Nanobody design against a rhodanese-like domain protein from Marivirga

The target is a rhodanese-like domain-containing protein from Marivirga; the sequence below may be one domain of it.

Target sequence: MPNYKNLTIQEFDQGIKENPEAIILDVRTPSEFASGHLEHAVNAPNISEAISSLDPEKEYFVHCRVGGRSAVTAQYLSMKGFKNINNLNDSIDNTSLKLHKSSVKVA

The binder is a nanobody of 121 residues, and its residues are numbered sequentially along the chain.

Starting nanobody: EVQLVESGGGLVQPGGSLRLSCAASGRFFEFYFQGWFRQAPGKGRELVASIGEEDGSIYYPDSVEGRFTISRDNAKRMVYLQMNSLRAEDTAVYYCAAIASGGGIILSFYWGQGTQVTVSS

Predicted structure:
């Protein structure tokens, strides 16, 4: 049954550490991203624009603020043939990983 | 600019049925994803049904497969969730969700306000 996996914050953080080649998709707004994001995360607030540049064979870790937007994105990607999709079903604020900030808003 | 409004929630006995509706309003839009999620107190949102864009492909997690049915009426801009054989663990706020265009090339996430479903003896 192709579907995304829901991960706790502990599983999410561990999975990222274990696979440095995985793609971290942050589907929050650019402002949310700029105010604090995971190292190497890709900001993809519009998944339909981003999807053509995504490799469906890679492992993905998808998150938003609290798991809602990312769950929709994860299922959308799964329906498009992406088979290795992990959704953070928790608040990103609970991460043990370092968040990086910008002093300037980005589009 | 898509707006989603759920209706049809309520109190029902175990084994009962409810039909949820999600009305979509707004100008010229294409849906890239439509689905139903639920959230019980203290838990994250859980997918309970999804339906694809043009091909109409449908997915249910094991927890509801055989009991819940998603359907769509494009002429009425409605998405439905028929819930049968309801159990106490189905108690949650149910949300419809979509990825859609409001007539431009920009896609957005849309969520309804939620409708409460309570299954109690």
């Amino acid at each position: 049954m192709p579907n995304y996996k829901n991960l706790t914050i502990q599983e999410f953080d561990q999975g990222i550490k274990e696979n440095p080649e995985a793609i971290i998709l942050d589907v929050r707004t650019p402002s949310e991203f700029a105010s604090g994001h995971l190292e190497h995360a890709v900001n993809a607030p519009n998944i339909s624009e981003a999807i053509s540049s995504l490799d469906p064979e890679k492992e993905y870790f998808v998150h938003c603020r609290v798991g809602g937007r990312s769950a929709v994105t994860a299922q959308y990607l799964s329906m498009k043939g992406f088979k290795n999709i992990n959704n953070l079903n928790d608040s990103i604020d609970n991460t043990s990983l370092k968040l990086h900030k910008s002093s300037v808003k980005v589009a | 600019e898509v707006q989603l409004v759920e209706s049809g929630g309520g109190l029902v006995q175990p084994g009962g049925s409810l039909r949820l509706s999600c009305a979509a309003s707004g100008r010229f839009f294409e849906f890239y994803f439509q689905g139903w999620f639920r959230q019980a107190p203290g838990k994250g949102r859980e997918l309970v049904a999804s339906i694809g864009e043009e091909d109409g492909s449908i997915y249910y997690p094991d927890s509801v497969e055989g009991r819940f049915t998603i359907s769509r009426d494009n002429a009425k801009r409605m998405v439905y969730l028929q819930m049968n054989s309801l159990r106490a663990e189905d108690t949650a706020v149910y949300y419809c969700a979509a990825i859609a265009s409001g007539g431009g090339i920009i896609l957005s996430f849309y969520w309804g306000q939620g409708t409460q479903v309570t299954v109690s003896s």

The site poses a mixed chemical problem. Its centre is helical and largely greasy: Ala71, Val72 and Met79 of the target sit beside the aromatic ring of Tyr76. Polar Gln75 interrupts that surface, Lys80 places a positive charge at one edge, and Arg69 places another near Val72. Further out lie Ser48, Asn46 and the loop Met1 to Tyr4. A binder must cover the greasy part without stranding polar groups, and satisfy the charge at the rim.

The starting nanobody meets the helices with Phe33 (CDR1), Ile99 and Phe109 (CDR3), and framework residues Phe37 and Trp111. In CDR2, Ser50 hydrogen-bonds to target Gln75, Glu53 forms a salt bridge with Lys80, and Tyr59 reaches Met1 and Asn3. Every structure and every outcome described here is computed; nothing has been measured, and whether any of these designs really binds is unknown.

Trial 1. The substitutions are Glu54Ser in CDR2 and Ile99Leu in CDR3. Together they give a better predicted binder, which becomes the baseline. Residue 54 has no steady target contact before or after. Ile99 packs against target Val72 and Tyr76, whereas Leu99 makes only light contact with Ile47 and Val72, and Phe33 loses Met79. The contacts therefore do not explain the gain, and neither substitution can be credited alone.

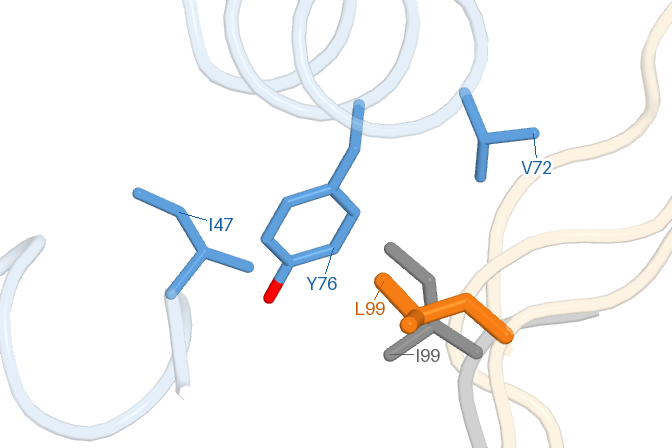
Ile99Leu, with the old side chain in gray, the new one in orange and target residues Ile47, Val72 and Tyr76 in blue. In every panel, a dashed line is a polar contact in that particular model; the text counts only contacts that most of the models share.

Trial 2. Phe33Tyr, Ser57Lys and Ala97Val are made together. The modelled interaction gets far weaker, and the baseline stays. Before the change, Phe33 packs on target Val72 and Gln75, while Ser57 and Ala97 lightly touch Met79 and Val72. Afterwards the model settles on no dependable placement, so there are no new contacts to read. Tyrosine's added hydroxyl may suit this greasy patch poorly, but the three changes are not separated.

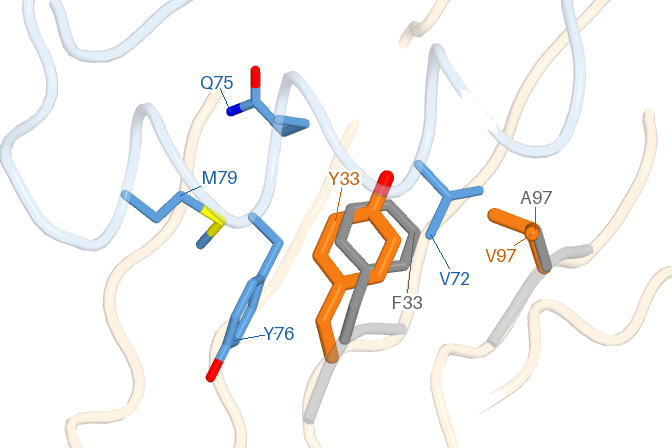
Phe33Tyr and Ala97Val, with the variant laid onto the earlier pose beside target Val72, Gln75, Tyr76 and Met79.

Trial 3. Phe33Leu is combined with Ile106Val and Leu107Pro, both in CDR3. The modelled interface is about as good as before, and the baseline is kept. Leu33 gives up target Val72 but packs on Gln75 and Met79. Val106 touches Asn46 as lightly as Ile106 did, and Pro107 trades firm packing on Ser48 for light contact with Asn46 and Ser48. Leucine is still hydrophobic, which probably helps it stand in for phenylalanine.

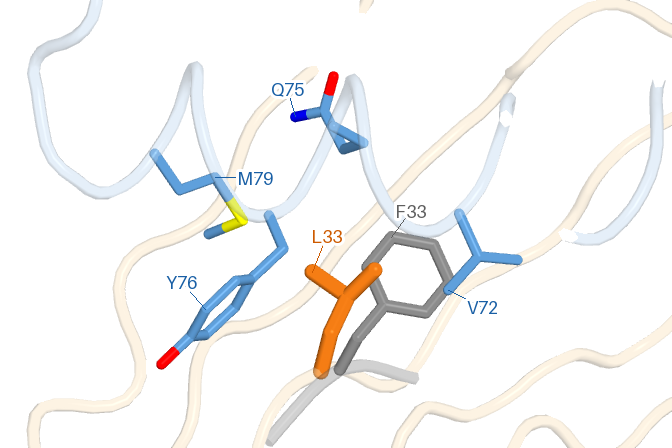
Phe33Leu beside target Val72, Gln75, Tyr76 and Met79.

Trial 4. Two CDR2 substitutions, Ser50Asp and Tyr59Arg, are tried. The pair is a far poorer predicted binder, so the baseline does not move. Ser50 had a hydrogen bond to target Gln75; Tyr59 packed on Met1, Pro2 and Asn3 and hydrogen-bonded to Asn3. No reliable arrangement replaces these. The likely difficulty is that both changes bring charge to positions served by neutral side chains, though the trial cannot say which matters more.

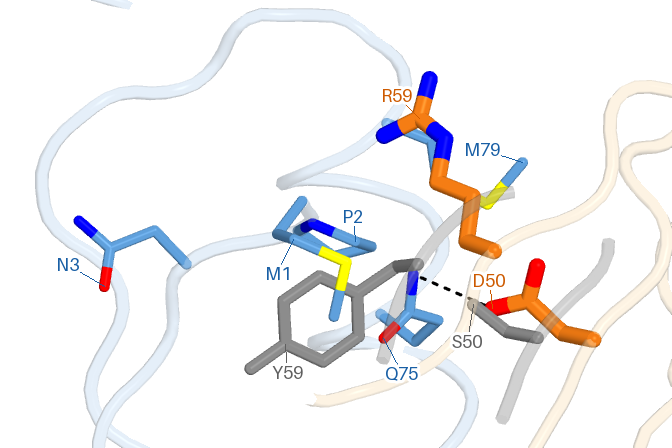
Tyr59Arg and Ser50Asp beside target Met1, Pro2, Asn3, Gln75 and Met79.

Trial 5. Tyr32Ser, Phe33Asp and Phe109Tyr alter three contact positions at once. The modelled interface deteriorates badly, and the baseline stands. Tyr32 had packed on target Ser48 and Tyr76, Phe33 on Val72 and Gln75, and Phe109 on Arg69 and Val72. With the substitutions, the binding position can no longer be predicted with confidence. A charged aspartate facing Val72 is a plausible cause, but the other two changes may contribute.

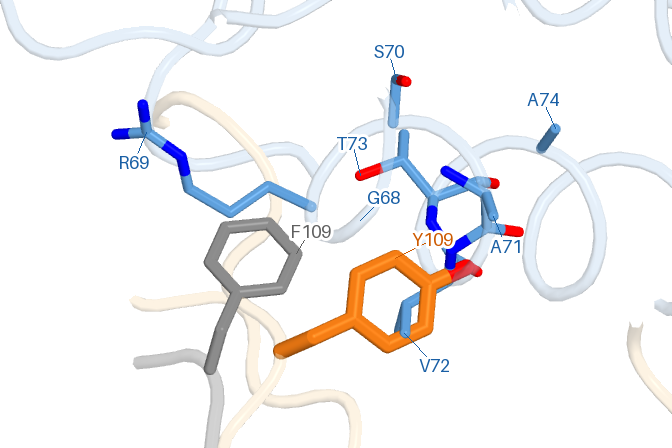
Phe109Tyr, with the variant laid onto the earlier pose near target Arg69 and Val72.

Trial 6. The substitutions are Tyr32Phe, Ile106Lys and Phe109Val. This combination is a better predicted binder and becomes the new baseline. Phe32 keeps its packing on target Tyr76 but loses Ser48. Lys106 packs on Asn46, which Ile106 only grazed, and Val109 holds the same Arg69 and Val72 contacts as Phe109. Elsewhere, Phe33 and Ser50 now pack on Met79, and the backbone of Arg45 hydrogen-bonds to Asn6. Lysine's polarity may suit Asn46 better than isoleucine did, but the gain belongs to the set.

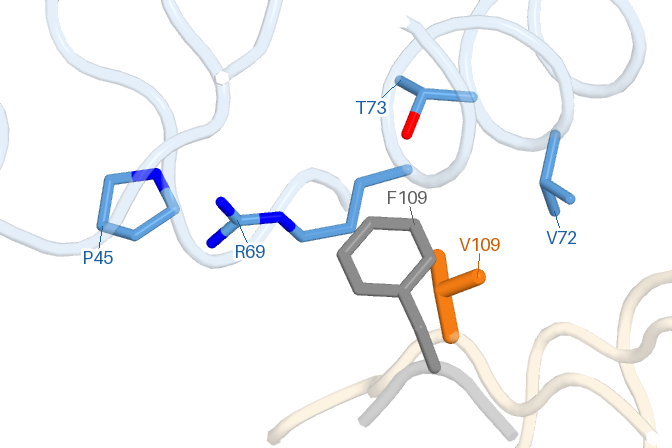
Phe109Val beside target Pro45, Arg69, Val72 and Thr73.

Trial 7. Phe33Tyr returns, now with Gln34Glu and Gly104Ser. The modelled interaction gets far weaker, and the baseline is retained. Tyr33 keeps Phe33's contacts with target Val72, Gln75 and Met79 and adds Tyr76, so lost packing at this position is not the explanation. Residues 34 and 104 have no steady target contact in either form. Phe32 loses Tyr76 and Ser50 loses Met79. An extra hydroxyl at position 33 or a new charge at 34 could be costly; the trial does not decide between them.

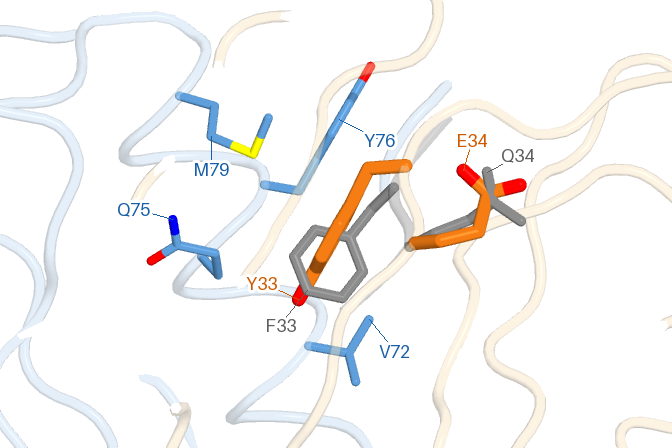
Phe33Tyr and Gln34Glu beside target Val72, Gln75, Tyr76 and Met79.

Trial 8. Phe33Tyr is paired with Glu53Ala. The result is a far poorer predicted binder, and the baseline remains. Tyr33 again preserves the contacts with target Val72, Gln75 and Met79. Ala53, however, has no steady contact, so the salt bridge from Glu53 to Lys80 disappears, and Leu47 loses Tyr4. Leaving the lysine without an acidic partner is a reasonable part of the explanation, alongside the change at 33.

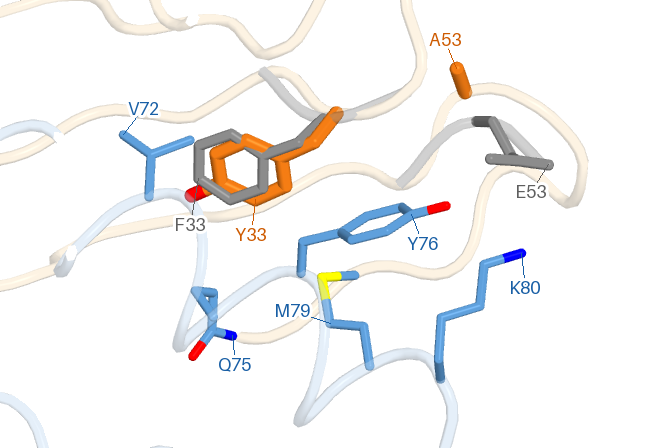
Phe33Tyr and Glu53Ala beside target Val72, Gln75, Tyr76, Met79 and Lys80.

Trial 9. Phe33Tyr is joined by Gly52Asp and Ser101Ile. Once more the modelled interface deteriorates greatly, leaving the baseline unchanged. Phe33 had packed on target Val72, Gln75 and Met79, Gly52 had brushed Met79, and Ser101 had made no steady contact. The prediction offers no trustworthy pose for the variant. Tyrosine's extra polarity may again be unwelcome, but the effects of the other two substitutions are hidden here.

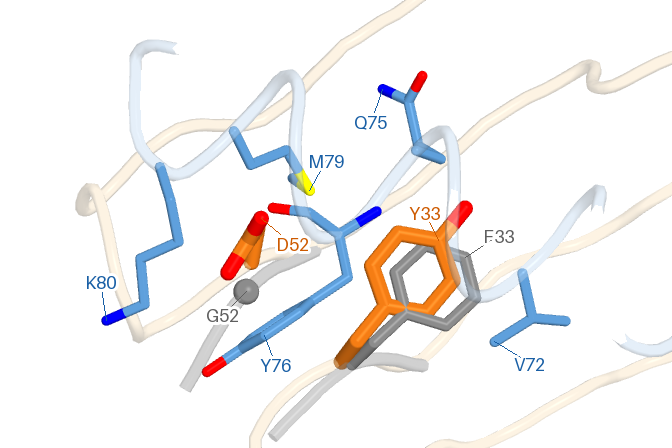
Phe33Tyr and Gly52Asp, with the variant laid onto the earlier pose beside target Val72, Gln75, Tyr76, Met79 and Lys80.

Trial 10. Phe33Tyr is made with Val109Pro. The pair is predicted to bind far more poorly, and the baseline holds. Val109 had packed on target Arg69 and Val72, next to the area covered by Phe33. Neither new residue has a position that can be trusted. Proline restricts the backbone, which may disturb CDR3, but the tyrosine changes at the same time and the two cannot be told apart.

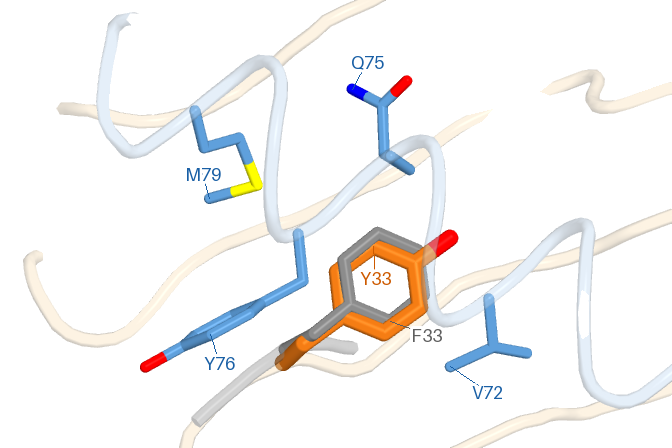
Phe33Tyr beside target Val72, Gln75, Tyr76 and Met79.

Trial 11. Phe31Val, Gly52Asp and Glu53Ala are introduced together. The modelled interaction gets stronger, and this design becomes the baseline. Asp52 packs on target Met79 and forms a salt bridge with Lys80, taking over the role Glu53 gives up. Ser54 gains a hydrogen bond to Lys80, Phe32 packs on Ser48 and Phe33 on Tyr76. Residue 31 has no steady contact either way. Keeping a negative charge opposite Lys80 probably helps this exchange succeed, though the three substitutions share the credit.

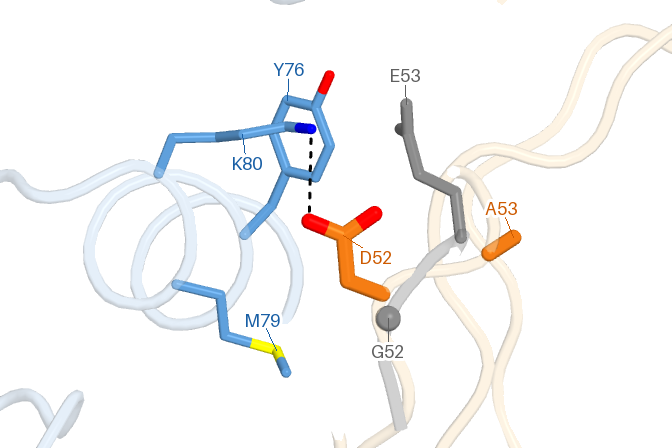
Gly52Asp and Glu53Ala beside target Tyr76, Met79 and Lys80.

Trial 12. Phe32Leu, Ser50Met and Tyr59Leu are tested. They make a far poorer predicted binder, and the baseline stays in place. Phe32 had packed on target Ser48 and Tyr76; Ser50 had hydrogen-bonded to Gln75 and packed on Met79; Tyr59 had packed on Met1, Pro2 and Asn3 with a hydrogen bond to Asn3. The variant has no well-defined pose. Methionine and leucine side chains cannot form the hydrogen bonds of Ser50 and Tyr59, a likely but unisolated cost.

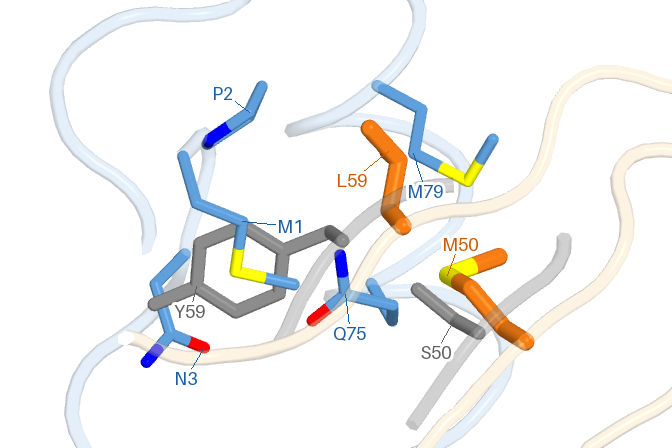
Tyr59Leu and Ser50Met beside target Met1, Pro2, Asn3, Gln75 and Met79.

Trial 13. The substitutions are Phe33Leu, Ser54Thr and Tyr59Asn. The modelled interaction is essentially unchanged in strength, and the baseline is not replaced. Leu33 keeps target Gln75, Tyr76 and Met79 but loses Val72. Thr54 retains the hydrogen bond to Lys80. Asn59 leaves the Met1 to Asn3 loop and instead hydrogen-bonds to Gln75 and packs on Met79, while Ser50 loses Met79. These new polar and packing contacts may offset the lost ones.

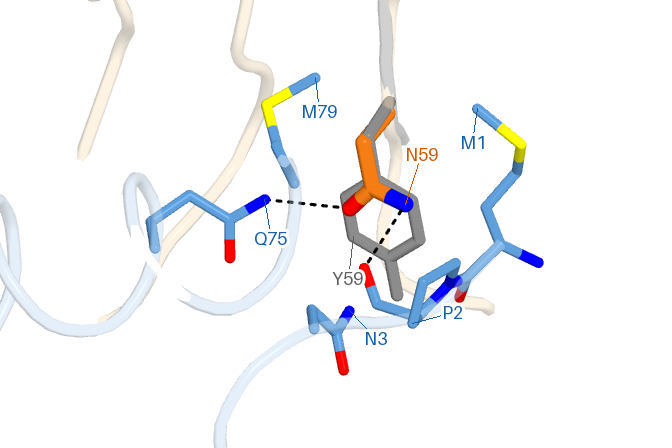
Tyr59Asn beside target Met1, Pro2, Asn3, Gln75 and Met79.

Trial 14. Tyr59Phe, Leu99Asp and Leu107Tyr are combined. The modelled interface becomes far worse, and the baseline is kept. Tyr59 had packed on target Met1, Pro2 and Asn3 and hydrogen-bonded to Asn3, Leu99 had packed on Tyr76, and Leu107 on Asn46. None of the replacements can be placed confidently. Asp99 puts a charge where a greasy side chain met an aromatic ring, a probable but unproven source of trouble.

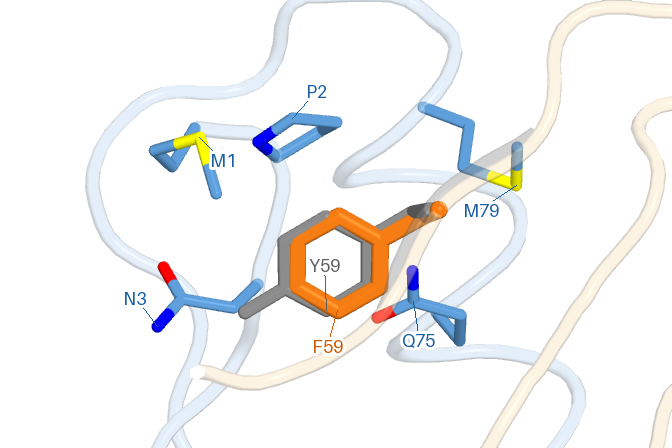
Tyr59Phe, with the variant laid onto the earlier pose beside target Met1, Pro2, Asn3, Gln75 and Met79.

Trial 15. Phe32Met, Phe33Thr and Leu107Tyr are made together. This is a far poorer predicted binder, so the baseline carries on. Met32 keeps target Tyr76 but loses Ser48. Thr33 keeps only Tyr76, losing Val72, Gln75 and Met79. Tyr107 packs on Asn46 and Ser48, with a backbone hydrogen bond to Asn46, and Leu99 gains Ile47. Arg45 loses its backbone hydrogen bond to Asn6, and Ser50 loses Met79. Threonine is probably too small to replace phenylalanine's cover, and the gains nearby do not compensate.

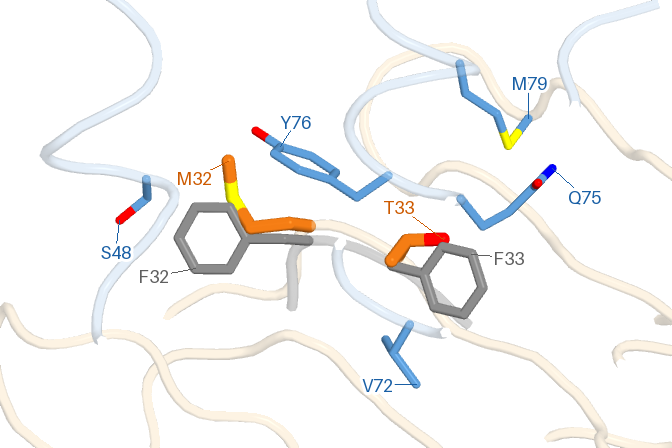
Phe33Thr and Phe32Met beside target Ser48, Val72, Gln75, Tyr76 and Met79.

Trial 16. The substitutions are Asp52Lys, Leu99Lys and Ser108Asp. The modelled interaction gets far weaker, and the baseline is unchanged. Asp52 had packed on target Met79 and held a salt bridge with Lys80; Leu99 had packed on Tyr76; Ser108 had no steady contact. No dependable pose emerges. Lys52 would set like charge near Lys80, which likely hurts, although the changes at 99 and 108 may also matter.

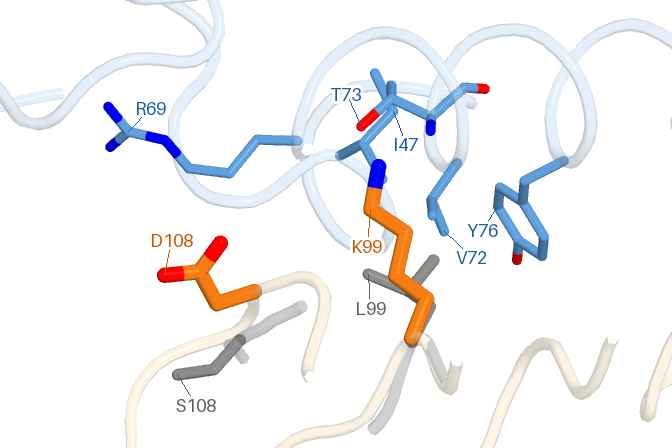
Leu99Lys and Ser108Asp, with the variant laid onto the earlier pose beside target Ile47, Arg69, Val72, Thr73 and Tyr76.

The best design overall is the one from trial 11. It is predicted to be a far better binder than the starting nanobody, with a confidently modelled interface, and differs from it by Phe31Val, Tyr32Phe, Gly52Asp, Glu53Ala, Glu54Ser, Ile99Leu, Ile106Lys and Phe109Val.

Final nanobody: EVQLVESGGGLVQPGGSLRLSCAASGRFFEVFFQGWFRQAPGKGRELVASIDASDGSIYYPDSVEGRFTISRDNAKRMVYLQMNSLRAEDTAVYYCAALASGGGIKLSVYWGQGTQVTVSS

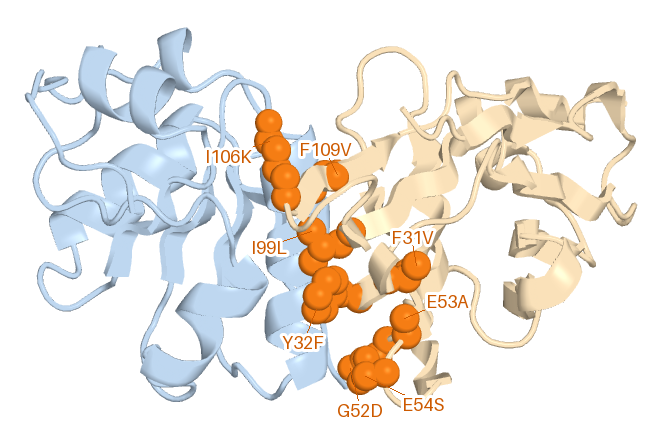
The whole final complex, with the target in pale blue, the nanobody in pale orange and the side chains that differ from the start as orange spheres.

What this target wants from a binder, as far as the predictions go, is a greasy centre with a few well-placed polar partners. At position 33, facing target Val72, Gln75, Tyr76 and Met79, they favor phenylalanine, with leucine holding level in two combinations. Tyrosine fails in every combination tried, even when its contacts survive; aspartate and threonine also appear only in much poorer designs. Phenylalanine suits position 32 and leucine position 99, both against Tyr76. Charge at 99 is best avoided, though it was never tested alone. At 109, valine keeps the Arg69 and Val72 contacts, while tyrosine and proline occur only in failing sets.

In CDR2, the predictions favor an acid facing Lys80. It can sit at 53 or 52, but removing it without replacement, or reversing its charge, accompanies large losses. Serine at 50 suits Gln75, and serine or threonine at 54 can hydrogen-bond to Lys80. Tyrosine at 59 serves the Met1 to Asn3 loop; asparagine is tolerated in one combination, whereas arginine, leucine and phenylalanine appear only in poor ones. Lysine at 106 is compatible with Asn46. Framework residues Phe37 and Trp111 cover Ala71, Gly68 and Val72 throughout the best designs, but no trial changes them, so their importance remains untested.